Side-chain substitutions in a nanobody against a Halobacteriales cupin

The nanobody covered a patch of strand and loop on a cupin type-2 domain-containing protein from Halobacteriales, a surface of mostly small residues, exposed backbone and a few acidic side chains. All structures and binding effects described here were computed, and none was measured.

Target sequence: MSDTEFPGTERADLDADGAGRTRLFGGEPKTIQLSLDAGESIPAHTHPGRDIVFYLRSGAVDLTLGDETLSLSPGEVVRFDGDQDISPAATADSEALLVLAESSE

Starting nanobody: QLQLVESGGGLVQAGGSLRLSCTASGSTHMMGWFRQGPGKEREFVASILTKTGTTYYADSVKGRFTISRDNAKNTLYLQMNSLKSEDTAVYYCAAISPTNTSGTYDHWGKGTRVTVSS

In silico complex, binder last:
């Protein structure tokens, strides 16, 4: 569909079967669907210049931020600084939505 | 190339114990055990984060199996106690390499067979 029907509007279906990280849109803010099976984990990585919102839709995730680990349950939302080591580990089959916004400062 | 070599499988009576080992030839972010029983899909058993030693278990093995790692030997263990016939499977060692940003297991051993007799 052309941009002329809904300029600047993009839609995505989060019910699609996926694995790992999928960027949903081409523009800002960066929006990522994360799917991890039980026992999977992404090695430590950073998102410089970003503030990150992490919404756990289903499952269970241990989210390591720097030296601290948060155990997340479905429905929880957490906001954190992308200028640190980030490593999610799934303790059950998990689905999450991440929004990575540019930091103003 | 990261290589994973399992050992320790065998025949054991129900209620018995076995200890599986897996030696890794290089660095890992996470190591784990999976199993595939007759006519079944491969399923997650347990995993351990290399840096912190944090462990995760499938519900079906909690309280019976213990995953551990010897950092000096780069060796993963699975202590399996109170074995049941349902635990009969080929057990695979698997690892997530430190550079794999997909978060999936990208290295697999050839497997070691465990048979639990009644």
């Amino acid at each position: 569909m052309s941009d002329t029907e809904f300029p600047g509007t993009e839609r995505a279906d989060l019910d699609a079967d996926g694995a790992g990280r999928t960027r949903l849109f081409g523009g800002e803010p960066k929006t990522i669907q994360l799917s991890l099976d039980a026992g999977e984990s992404i090695p430590a990585h950073t998102h410089p210049g970003r503030d990150i919102v992490f919404y756990l839709r289903s499952g269970a995730v241990d989210l390591t931020l720097g030296d601290e680990t948060l155990s997340l349950s479905p429905g929880e939302v957490v906001r954190f600084d992308g200028d640190q080591d980030i490593s999610p580990a799934a303790t059950a089959d998990s689905e999450a939505l991440l929004v990575l916004a540019e930091s103003s400062e | 190339q990261l290589q994973l070599v399992e050992s320790g499988g065998g025949l054991v009576q129900a209620g018995g114990s076995l200890r599986l080992s897996c030696t890794a030839s290089g660095s890992t972010h996470m190591m784990g055990w999976f199993r595939q029983g007759p006519g079944k899909e491969r399923e997650f058993v347990a995993s351990i984060l290399t840096k912190t030693g944090t462990t995760y278990y499938a519900d079906s093995v909690k309280g019976r199996f213990t995953i551990s790692r010897d950092n000096a030997k780069n060796t993963l263990y699975l202590q399996m106690n109170s074995l049941k016939s349902e635990d009969t499977a080929v057990y695979y060692c698997a690892a997530i390499s430190p550079t794999n940003t997909s978060g999936t297991y990208d290295h697999w051993g050839k497997g070691t067979r465990v048979t639990v007799s009644s």

Residues are numbered sequentially along each chain, without an antibody scheme. The footprint centred on target residues Ala38 to Pro43 and extended to Asp62, Ala89 and Thr91. The starting nanobody served as the first working design, the best so far against which each candidate was compared.

1. Tyr105Lys replaced a binder tyrosine that lay against target Gly39 and Glu40 and hydrogen-bonded to the Gly39 backbone. The predicted effect was strongly negative. The nanobody could no longer be placed reliably, suggesting that a flexible cation could not stand in for the phenol, even beside a glutamate.

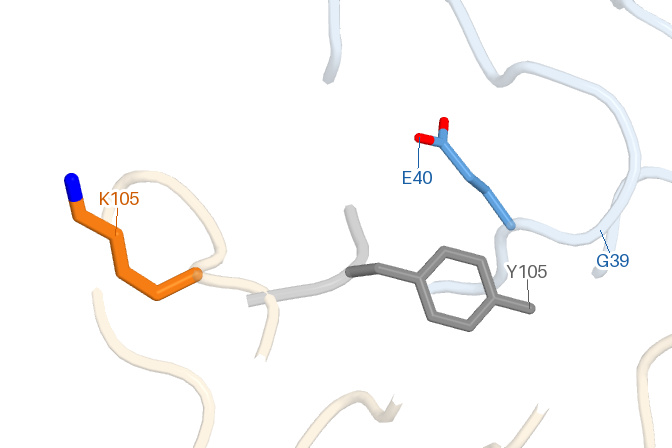
Tyr105Lys overlaid on the earlier pose, with the old side chain gray, the new one orange and target Gly39 and Glu40 blue. Only one of the repeated predictions is pictured each time, with dashes for its possible hydrogen bonds; the discussion ignores those that don't recur across predictions.

2. Asn100Phe put an aromatic ring where asparagine had only grazed target Pro43. This was expected to reduce affinity. No dependable complex emerged, and the ring may have been too bulky or hydrophobic for this loop position.

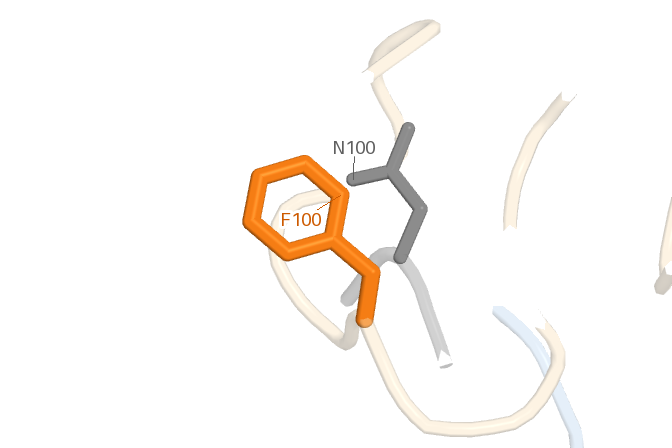
Close-up of Asn100Phe in the binder.

3. Gly103Arg changed a glycine whose backbone hydrogen-bonded to that of target Ser41. The candidate was expected to be a much weaker binder, and its docking was uncertain. With the two main chains so close, there was probably no room for arginine.

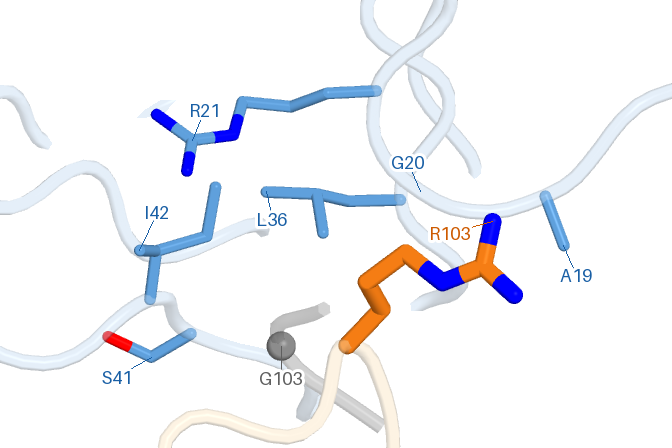
Gly103Arg overlaid on the earlier pose near target Gly20, Leu36, Ser41 and Ile42.

4. His29Phe exchanged a histidine that hydrogen-bonded to target Ser41 and rested against Ser41, Ile42 and Pro43. A large loss of affinity was predicted, with no well-defined binding mode. Phenylalanine kept a flat ring but lacked the nitrogens needed for that hydrogen bond, a likely cause.

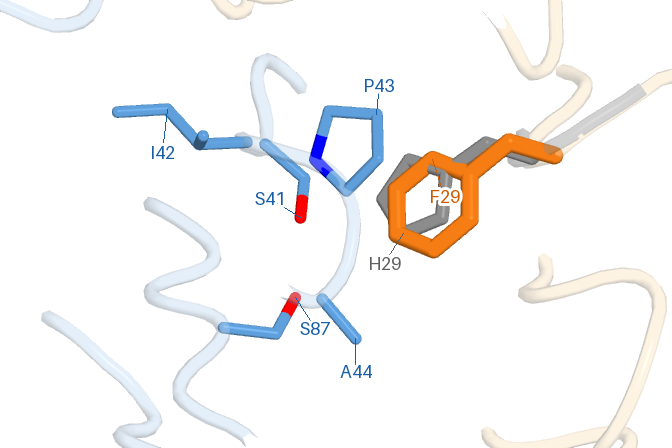
His29Phe beside target Ser41, Ile42, Pro43, Ala44 and Ser87.

5. Met30Asp altered a methionine lying against target Ser41. The predicted effect was strongly negative, and the binder's position became unreliable. Aspartate presumably gave up nonpolar contact while bringing a negative charge close to target Glu40.

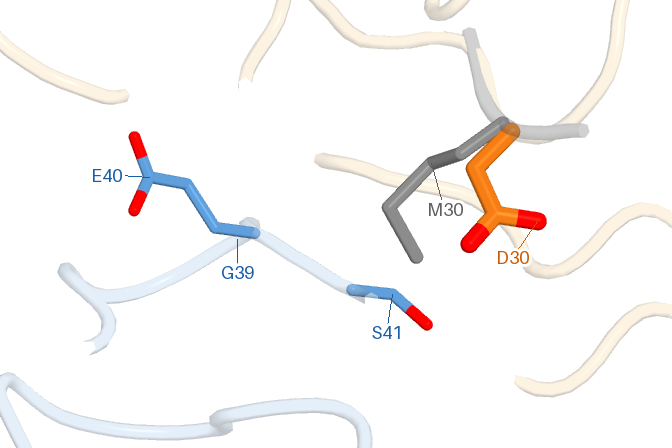
Met30Asp overlaid on the earlier pose beside target Gly39, Glu40 and Ser41.

6. Asn100Ile and Thr104His came together, replacing an asparagine that brushed target Pro43 and a threonine that contacted target Glu40. The pair was expected to reduce affinity. There was no trustworthy pose to inspect, and neither substitution could be blamed alone.

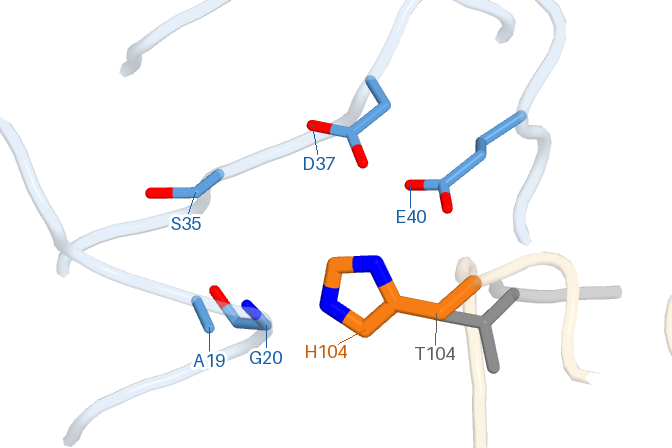
Thr104His near target Ala19, Gly20, Ser35, Asp37 and Glu40.

7. Tyr105Phe removed just the hydroxyl from the tyrosine that covered target Gly39 and Glu40 and bonded to the Gly39 backbone. This candidate was expected to be a weaker binder. Its placement was uncertain, but the penalty was smaller than with lysine, implying that both ring and hydroxyl contributed.

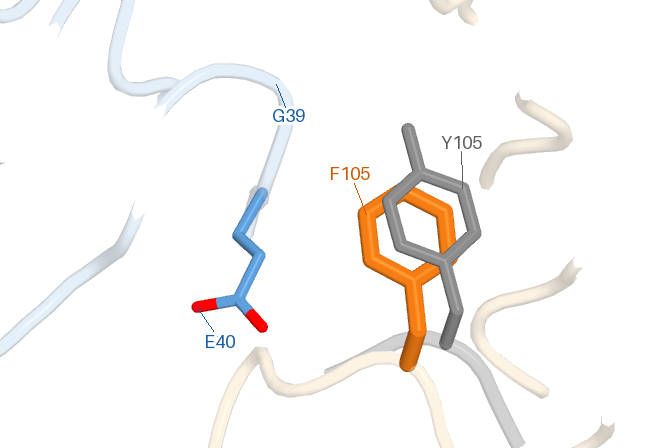
Tyr105Phe beside target Gly39 and Glu40.

8. Asn100Ser and Ser102Thr changed two lightly engaged residues, the first skimming target Pro43 and the second target Gly20, Leu36 and Ile42. The predicted effect was positive, and both entered the working design. Ser100 settled against Pro43, Thr102 kept the same glancing contacts, and binder Met30 gained contact with target Glu40. The shorter serine may have let the loop sit closer, although this candidate alone could not divide the credit.

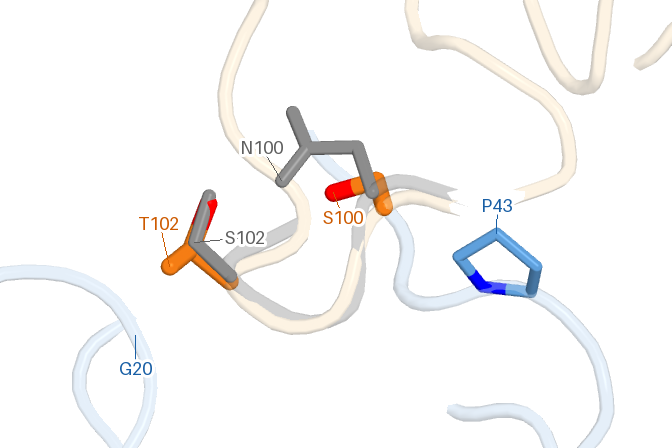
Asn100Ser and Ser102Thr with target Gly20 and Pro43.

9. His29Val was combined with Tyr56Asn. The histidine had bonded to target Ser41 and lain along Ser41 to Pro43, while the tyrosine had bonded to target Asp62 and touched Ala89 and Thr91. Together they were expected to reduce affinity sharply, and no credible pose remained. Losing the histidine's hydrogen bond was a plausible cause, but the two effects could not be separated.

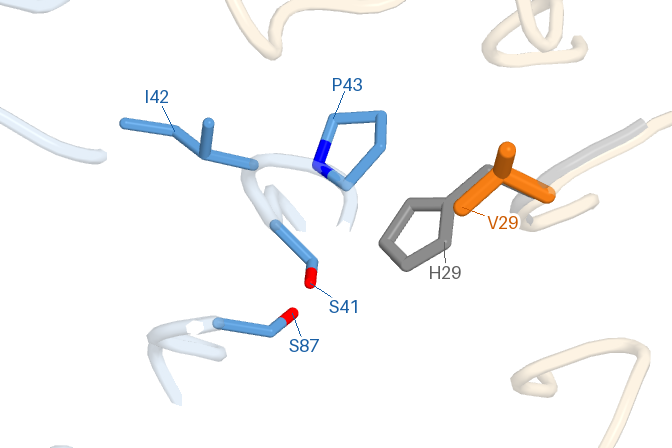
His29Val overlaid on the earlier pose beside target Ser41, Ile42, Pro43 and Ser87.

10. His29Phe recurred in the updated working design, where the histidine still bonded to target Ser41 and contacted Ile42 and Pro43. The predicted effect was again strongly negative, with the complex poorly defined. The changes at binder positions 100 and 102 had apparently not eased the need for a polar ring here.

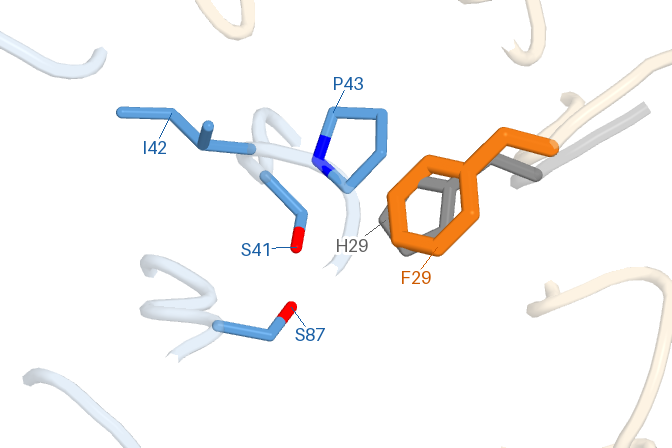
His29Phe with target Ser41, Ile42, Pro43 and Ser87.

11. Thr102Ser restored serine where threonine made faint contact with target Gly20, Leu36 and Ile42. The predicted effect was essentially neutral, and the working design kept Thr102. Serine made the same faint contacts, so the methyl group seemed unimportant, pointing to Asn100Ser as the source of the gain in candidate 8.

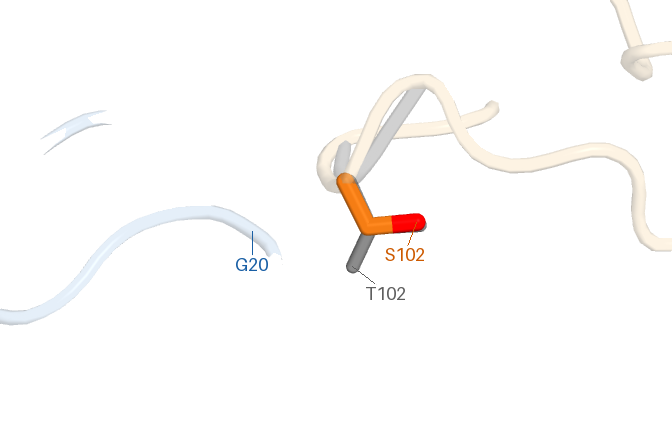
Thr102Ser near target Gly20.

12. Thr104Lys replaced the threonine resting on target Glu40. It was expected to enhance affinity and was carried forward. The lysine only brushed target Ala19 and Glu40, and the backbone hydrogen bond between binder Gly103 and target Ser41 disappeared, so the contacts did not explain the gain. Attraction between lysine and this acidic surface was one possibility.

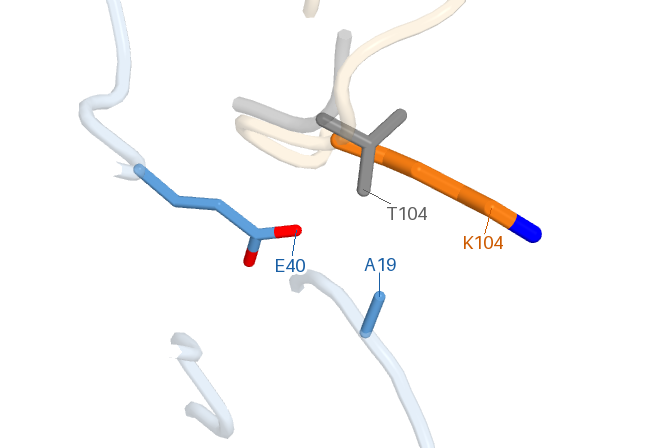
Thr104Lys with target Ala19 and Glu40.

13. Ser47Tyr and Gly103Arg enlarged two small residues, a serine just reaching target Gly39 and a glycine grazing target Leu36, Glu40, Ser41 and Ile42. The result was expected to be a far weaker binder and could not be docked with confidence. Arginine had already been costly alone, probably through crowding, so little could be concluded about the tyrosine.

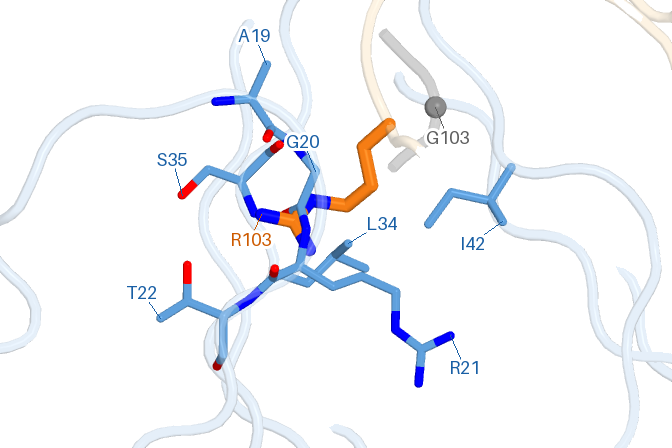
Gly103Arg overlaid on the earlier pose near target Ala19 to Thr22, Leu34, Ser35 and Ile42.

14. Tyr56Val shortened the residue that hydrogen-bonded to target Asp62 and leaned on Ala89 and Thr91. The predicted effect was positive, and Val56 joined the working design. Valine retained only the Thr91 contact, while binder Met30 gained target Gly39 and binder Ile96 lost target Ser41. The bond to Asp62 was evidently dispensable, and a compact side chain may have let the nanobody seat itself better.

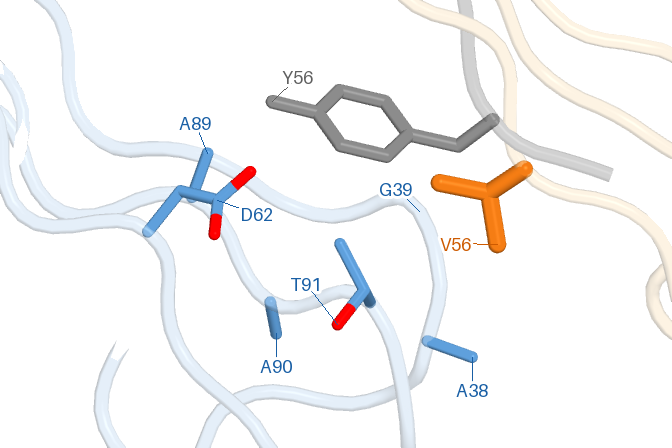
Tyr56Val among target Ala38, Gly39, Asp62 and Ala89 to Thr91.

15. Gly103Val added a branched side chain where glycine lightly touched target Glu40, Ser41 and Ile42. This was expected to reduce affinity greatly, and the binding mode was unresolved. As with arginine, a lack of space or a backbone shape suited to glycine could account for it.

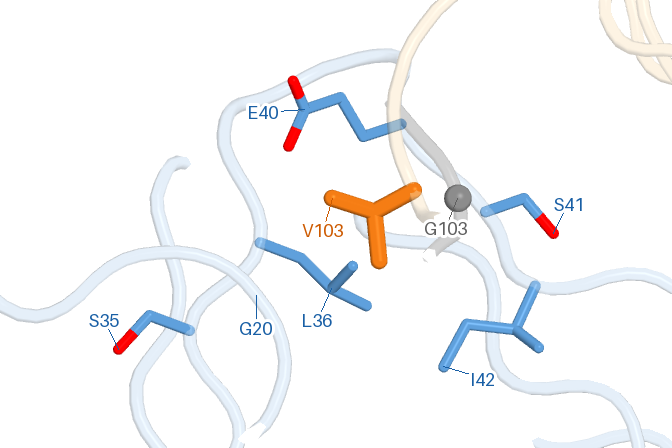
Gly103Val among target Gly20, Ser35, Leu36 and Glu40 to Ile42.

16. Tyr105Trp replaced the tyrosine still seated on target Gly39 and Glu40 and bonded to the Gly39 backbone. The predicted effect was strongly negative. Tryptophan kept the Glu40 contact but lost both interactions with Gly39, whose backbone bonded to binder Ser47 instead. That exchange apparently could not make up for the fit of the phenol.

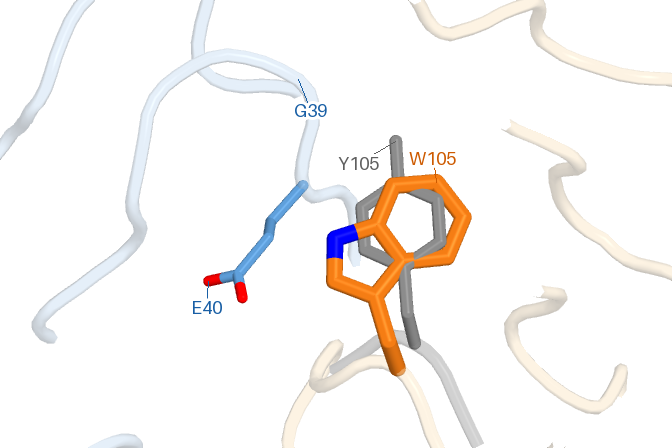
Tyr105Trp beside target Gly39 and Glu40.

The best design overall was candidate 14, carrying Tyr56Val, Asn100Ser, Ser102Thr and Thr104Lys. It was expected to be a much stronger binder than the start, and its interface was modelled with confidence.

Final nanobody: QLQLVESGGGLVQAGGSLRLSCTASGSTHMMGWFRQGPGKEREFVASILTKTGTTVYADSVKGRFTISRDNAKNTLYLQMNSLKSEDTAVYYCAAISPTSTTGKYDHWGKGTRVTVSS

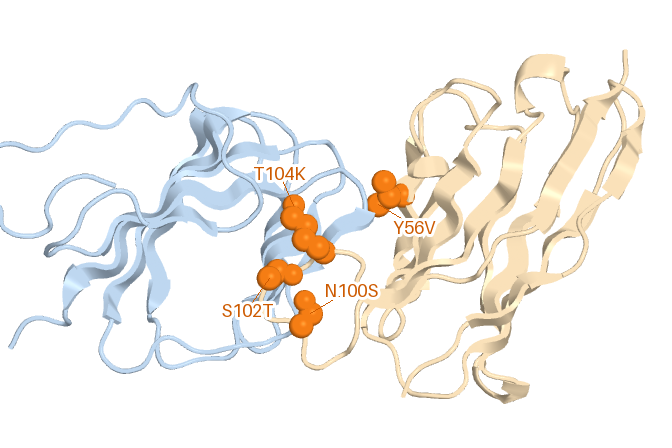
The final complex, with the target pale blue, the binder pale orange and side chains that differ from the start as orange spheres.

The predictions favored a binder closely matched to the target stretch from Ala38 to Pro43. Binder His29 and Tyr105 supplied rings able to hydrogen-bond, to target Ser41 and the Gly39 backbone respectively. Nonpolar packing came from binder Met30 on target Gly39 to Ser41, along with the unvaried Phe44 and Ile96. Lysine was preferred at binder position 104, and in the final model it formed a salt bridge with target Glu40 and a hydrogen bond to the target Ser35 backbone.

Elsewhere in the binder the predictions favored small residues: glycine at 103, serine at 100, valine at 56, and either serine or threonine at 102. They argued against adding a side chain at 103, an acid at 30 or a bulky hydrophobe at 100, and against replacing His29 or Tyr105, even with another aromatic residue.